Designing a minibinder against an ABM domain-containing protein

Target, an ABM domain-containing protein from Oceanospirillaceae (possibly one domain of it): MTDSHLSNTSFLWVSAGLTVPEDKNPQTASEELAKLRLATIEEVGCFQFEVKPHNDNPRKFTLWEKWTDQEALTQHFQEPHTLHYLSLELTQVDYIEKLGDTL

Starting design, an 84-residue minibinder: QSLIARLLRAAEEGRDYVPLFKELIALSEKAFRKMLQEEGYSPENVENAVRMFRKIKKLVKKGKADMARNAEIMVRLLSSLKNQ

The two are predicted to dock like this:
Amino acid sequence: MTDSHLSNTSFLWVSAGLTVPEDKNPQTASEELAKLRLATIEEVGCFQFEVKPHNDNPRKFTLWEKWTDQEALTQHFQEPHTLHYLSLELTQVDYIEKLGDTL
Amino acid sequence: QSLIARLLRAAEEGRDYVPLFKELIALSEKAFRKMLQEEGYSPENVENAVRMFRKIKKLVKKGKADMARNAEIMVRLLSSLKNQ
């Protein structure tokens, strides 16, 4: 059990931006991201995994995620459903930001 | 004196709470839900905790549960939801 006062918040929040490359189909990416979400919310360490399409750009998605801690996020990137999605190369990561709990 | 209250108190005091968690996860989903309601969790927070309980029970049934890790996750969730 770590006792922290700054770097060990109760949860790890993540904001991520994804873009579907020009040679990939955004409808396919949307469908596969929905499948990724359904599998990801079954991970014990996942408290939130929302995939939001941009209103003005059908190739862009914003993800809002909440994890128990860094270990949970690391495990997520090792899950078969995550590795499968990444293997499809349907999106490029524009950013991933690791954030603390709401003030 | 509920299992939830005892679990959270043990965690706050730095005591080994895994045995209490094992008792908690052995409850039926209905019993767990009722205990949360009696502890005063909001309806939304009850359902959030039940969803986590259900995920952990699925792993226990498959013999794949890491009980110490899952106990830590449940304690963090329940503490966070209690303070809302």
């Amino acid at each position: 059990m770590t006792d922290s006062h700054l770097s060990n918040t109760s949860f790890l929040w993540v904001s991520a931006g994804l873009t579907v490359p020009e040679d990939k189909n955004p409808q396919t990416a949307s469908e596969e991201l929905a499948k990724l979400r359904l599998a990801t919310i079954e991970e014990v360490g996942c408290f939130q995994f929302e995939v939001k399409p941009h209103n003005d750009n059908p190739r862009k998605f914003t993800l809002w995620e909440k994890w128990t801690d860094q270990e949970a996020l690391t495990q997520h990137f090792q899950e078969p459903h995550t590795l499968h999605y990444l293997s499809l190369e349907l999106t490029q990561v524009d950013y991933i930001e690791k954030l603390g709990d709401t003030l | 004196q509920s299992l939830i209250a005892r679990l959270l108190r043990a965690a706050e005091e730095g005591r080994d709470y895994v045995p209490l968690f094992k008792e908690l996860i052995a409850l039926s989903e209905k019993a767990f839900r009722k205990m949360l309601q009696e502890e005063g969790y909001s309806p939304e927070n009850v359902e959030n905790a039940v969803r986590m309980f259900r995920k952990i029970k699925k792993l226990v049934k498959k013999g794949k549960a890491d009980m110490a890790r899952n106990a830590e996750i449940m304690v963090r969730l329940l503490s966070s939801l209690k303070n809302q």

The site on the target combines strand residues F47 and K66, helical residues I41, E42, E71, A72 and Q75, and loop residues N8 to F11, E43 to C46, T68 and D69. The binder meets it with helices 4 and 5. All structures and outcomes here are computed, so each verdict reflects a prediction and no experiment.

Each candidate is compared with the baseline, meaning the best design so far. Changes always refer to binder residues.

The first candidate combines K55E, L59I and R76F, and predicted binding is far weaker. Originally, K55 on helix 4 hydrogen-bonds to the backbone of target I41, E43 and C46, L59 grazes target V44, and R76 on helix 5 bonds to the backbone of target S10 and T68. Neither glutamate nor phenylalanine can donate such side-chain bonds, which may be why no reliable pose emerges, though the three effects can't be separated.

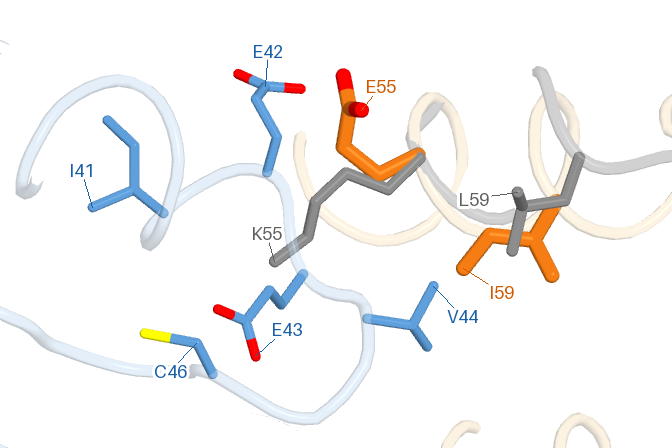
K55E and L59I overlaid on the baseline pose near target I41 to V44 and C46, with old side chains gray, new ones orange and target residues blue. These views use one predicted model apiece and draw its polar contacts as dashes; a bond that most other predictions lack is treated as absent in the text.

With K55E, I56V and E72K, the complex is predicted to be heavily destabilized. The model can't place this binder with confidence. E72K removes a like-charge pairing with target D69, which sounds helpful, but the lysine at 55 is gone again and I56V shortens a side chain resting on target V44.

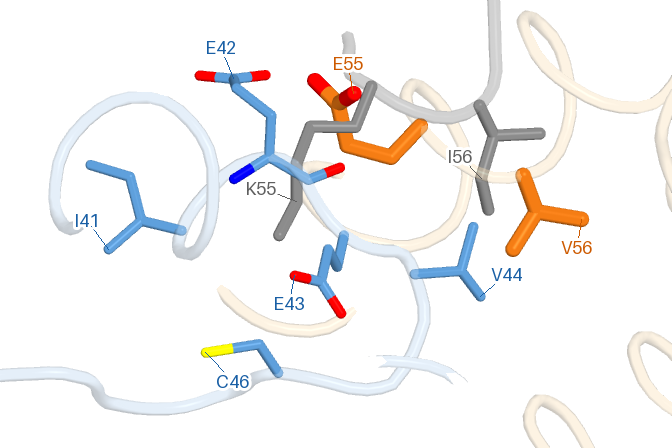
K55E and I56V beside target I41 to V44 and C46.

K55I alone makes predicted binding weaker. Isoleucine keeps nonpolar contact with target E42 and V44 but forms none of the lysine's backbone hydrogen bonds. Elsewhere, binder L77 reaches target F11 and binder S80 bonds to the backbone of target T9, without making up the loss. The lysine's amino group therefore seems to matter, as expected where a loop exposes carbonyl oxygens.

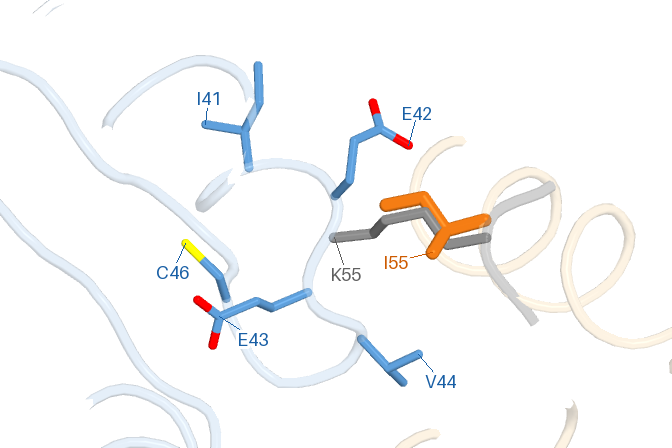
K55I against target I41 to V44 and C46.

Next comes N48Y, and the modelled interface improves greatly. The asparagine on helix 4 has no consistent partner, whereas tyrosine lies against target F11, F47 and K66 and hydrogen-bonds to K66. A large ring with a polar tip plausibly suits two aromatics next to a lysine.

The pose also shifts. Binder R51, R76 and L77 gain contact with target F47, E71 and T68 respectively, while binder K55 eases off the target's E42 and E43 but keeps its backbone bonds, and binder R69 loses its salt bridge to target D69. N48Y joins the baseline.

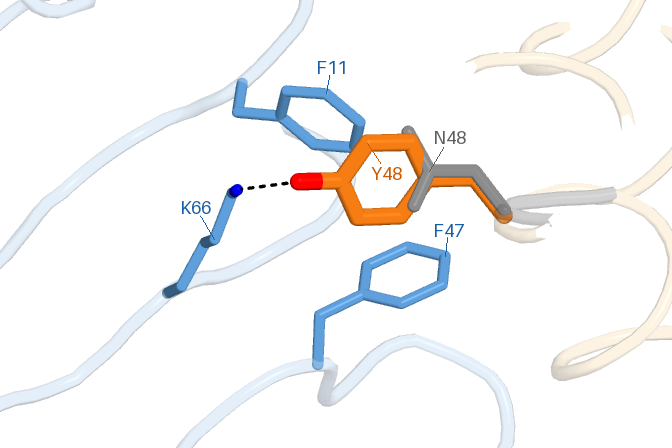
N48Y with target F11, F47 and K66, the old binder overlaid on the new pose.

The candidate with K22R, L59K and S79R is much less likely to bind, by the model. K22 on helix 2 and S79 on helix 5 have no lasting target contacts, and L59 only brushes target V44. Those contacts don't explain why a credible pose disappears.

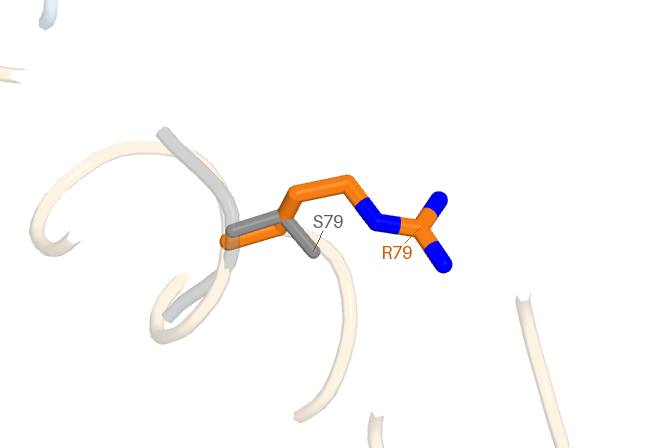
S79R overlaid on the baseline pose, with no target residue near enough to show.

For L59V, N70Y and Q84N together, the modelled interface deteriorates sharply. All three original residues sit at the fringe, with L59 and N70 near target V44 and the terminal Q84 near target N8 and S10. A bulky tyrosine might crowd the V44 loop, but there is no trustworthy pose to check that against.

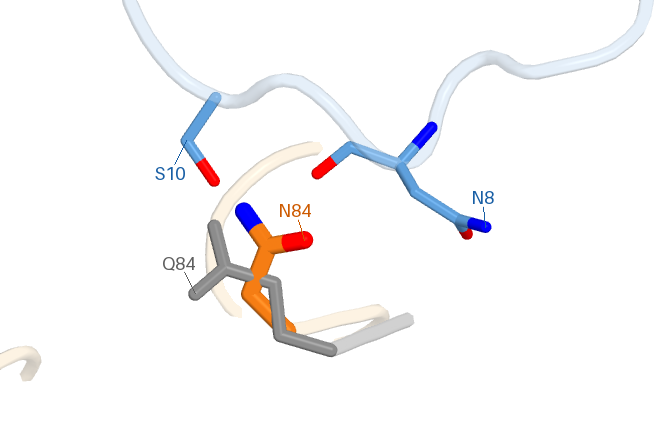
Q84N overlaid on the baseline pose near target N8 and S10.

L77S, L81S and Q84Y leave predicted binding much weaker, with no convincing arrangement of the two chains. In the baseline, the helix 5 leucines L77 and L81 cover target T68 and F11 respectively. Small, polar serines would give up that nonpolar cover, although the tyrosine at the binder's tail may also contribute.

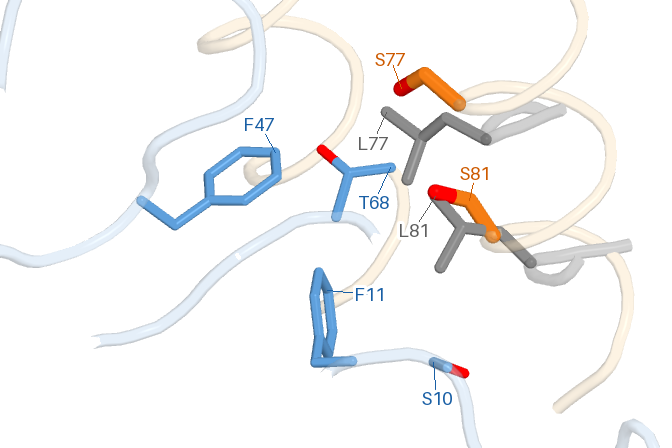
L77S and L81S overlaid on the baseline pose near target S10, F11, F47 and T68.

Combining R51E, K55E and K58R is predicted to destabilize the complex severely. Binder R51 lies on target F47 and bonds to its backbone, K55 holds the target's I41 to C46 stretch, and K58 forms a salt bridge with target E42. Two new glutamates facing backbone oxygens and acidic side chains are a likely reason the model finds no dependable pose.

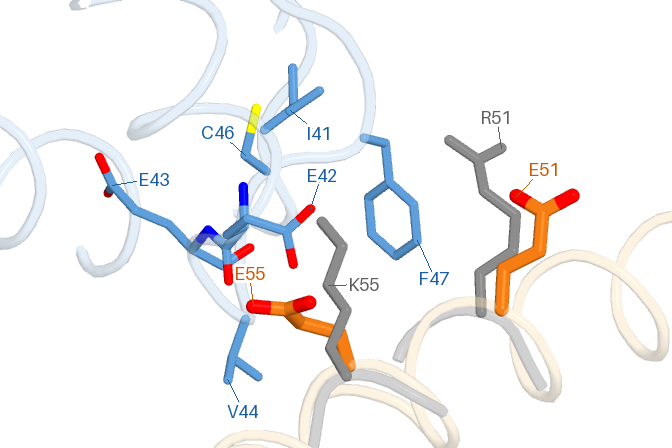
K55E and R51E overlaid on the baseline pose near target I41 to V44, C46 and F47.

The model rates R51S, M52R and R69N as far less likely to bind, and the binder's placement becomes uncertain. Serine offers little of R51's reach across target F47, and M52R puts a charge where methionine meets the nonpolar target V44. R69 by now only skims target Q75, so I suspect the helix 4 changes, though none is isolated.

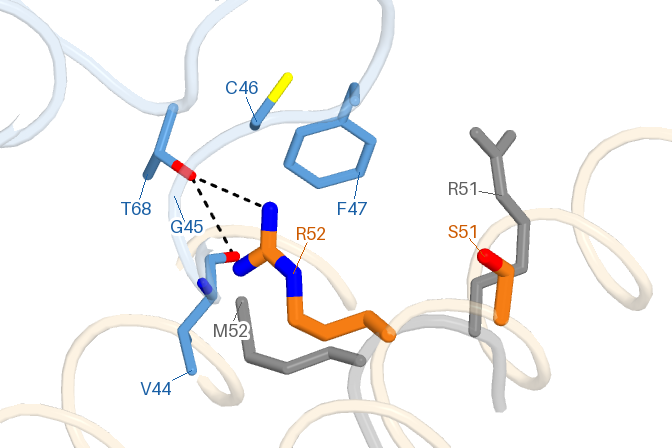
M52R and R51S near target V44 to F47 and T68.

E72R on its own makes predicted binding far weaker. This helix 5 glutamate has no regular target contact in the baseline, so the contacts don't account for the loss of a reliable pose. Possibly a positive charge here disturbs the binder itself, where R69 and R76 lie about a turn away on either side.

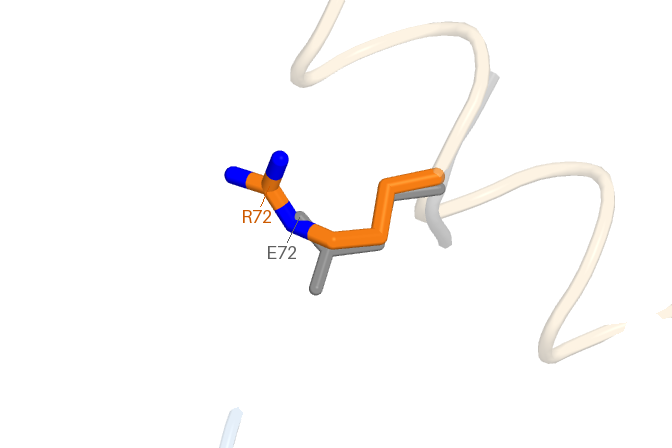
E72R overlaid on the baseline pose, with no target residue close enough to draw.

With K58R, S80P and Q84P, the modelled interface deteriorates badly and no clear pose remains. Arginine could in principle keep K58's salt bridge to target E42, and S80 and Q84 only lightly touch the target's N8 to S10 loop. Proline lacks a backbone NH, however, so S80P may distort the end of helix 5.

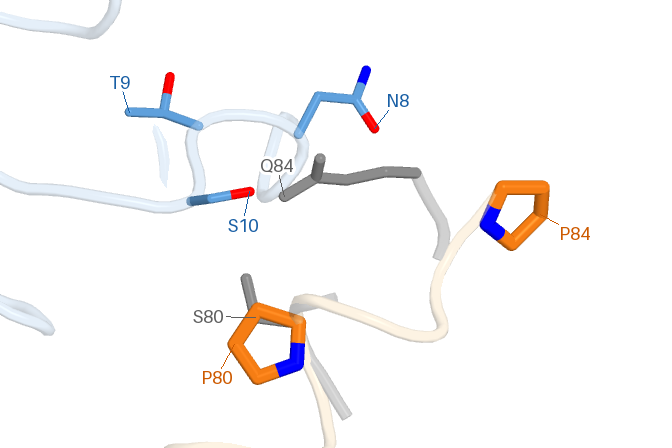
S80P and Q84P overlaid on the baseline pose near target N8, T9 and S10.

S79R by itself leaves predicted binding essentially unchanged. Neither serine nor arginine engages the target consistently, so the baseline keeps serine. This suggests that the earlier trouble with K22R, L59K and S79R involves the other two changes.

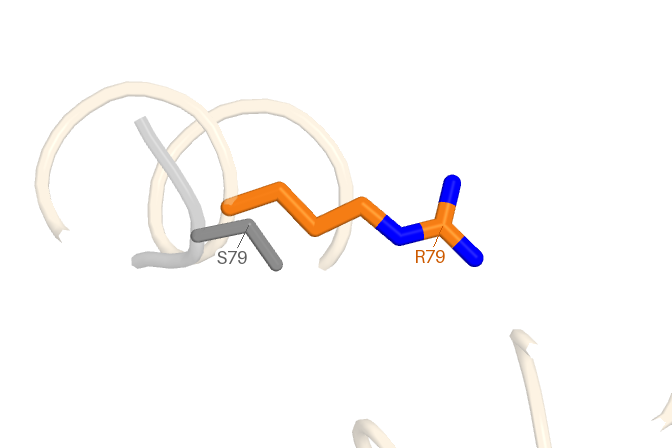
S79R, with no target residue within drawing range.

V46I, R51Q and I73A together are predicted to stabilize the complex. Binder position 46 stays clear of the target either way. Q51 still rests on target F47 without arginine's backbone bond, and A73 on helix 5 retains only a trace of isoleucine's contact with target V44. Less bulk might let the helices settle better, but the contacts show no obvious gain and no single change can take the credit. All three enter the baseline.

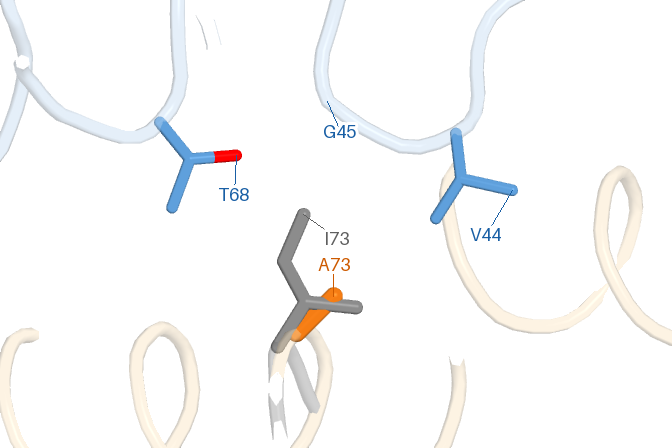
I73A near target V44, G45 and T68.

Predicted binding is far weaker for M52Q, K55F and L77S, which yield no dependable pose. Each alters an established contact: M52 with target V44, K55 with the backbone around it, and L77 with target F11, F47 and T68. Two nonpolar side chains turn polar while a hydrogen-bond donor turns nonpolar, so any of them could be responsible.

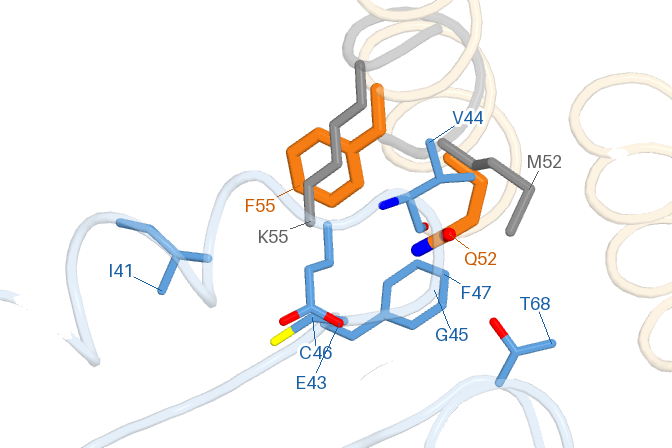
K55F and M52Q overlaid on the baseline pose near target I41, E43 to F47 and T68.

L59K alone is much less likely to bind, by the model. The leucine's faint contact with target V44 hardly explains why the binder can no longer be placed reliably. It may instead support the binder's own fold or shield the edge of the interface, jobs that a charged lysine would do poorly.

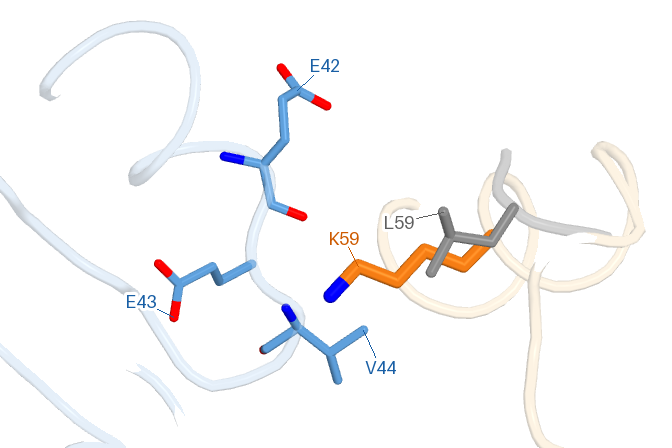
L59K overlaid on the baseline pose near target E42, E43 and V44.

R76N is predicted to destabilize the complex. In this baseline the arginine lies along target D69 and E71 and forms a salt bridge with D69. The shorter, neutral asparagine scarcely reaches E71, and binder L81 also loses contact with target F11. This acidic patch appears to favor a long, positive side chain.

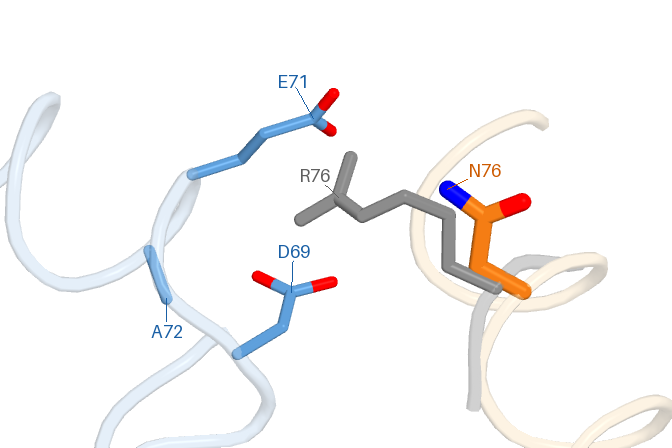
R76N near target D69, E71 and A72.

Q51F makes little difference to predicted binding. Phenylalanine sits against target F47 just as glutamine does, while binder Y48 loses its packing against target K66. An extra ring brings no evident benefit, and Q51 stays.

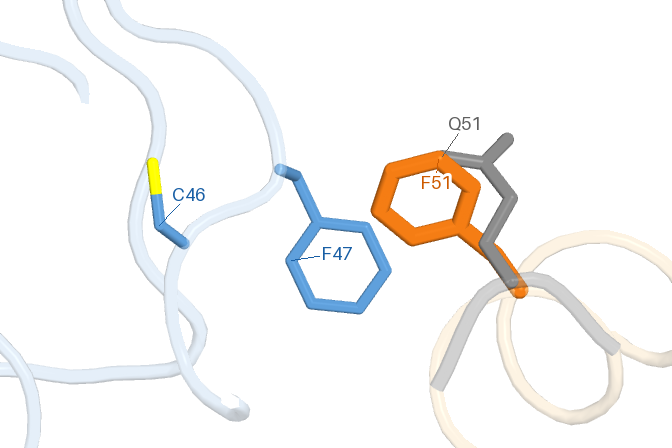
Q51F beside target C46 and F47.

The best design overall carries V46I, N48Y, R51Q and I73A. Its modelled interface is confident, and predicted binding is far stronger than at the start.

Final sequence: QSLIARLLRAAEEGRDYVPLFKELIALSEKAFRKMLQEEGYSPENIEYAVQMFRKIKKLVKKGKADMARNAEAMVRLLSSLKNQ

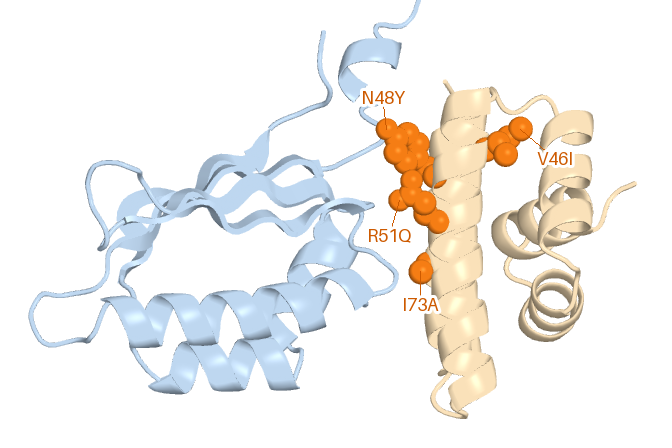
The final complex, with the target pale blue, the binder pale orange and side chains that differ from the start as orange spheres.

For this target, the predictions favor a tyrosine at binder position 48, spanning target F11, F47 and K66. They also favor lysine at 55, bonding to the backbone of target I41, E43 and C46, and arginine at 76, facing target D69 and E71. Single changes support all three choices.

Around those, the modelled interface uses nonpolar M52 and I56 on target V44, leucines at 77 and 81 on target F11, and K58 paired with target E42. The binder's S80 and Q84 add hydrogen bonds to target S10. Evidence for these comes only from contacts and combined changes. Binder position 51 accepts glutamine or phenylalanine against target F47, and alanine suffices at 73 in the final combination.

The predictions argue against losing the positive side chains at binder positions 55 and 76, and against L59K and E72R, even though those two positions make little or no target contact. With less certainty, they also discourage polar replacements for the interface's nonpolar residues, acidic residues facing the target's E42 and E43, and proline in helix 5.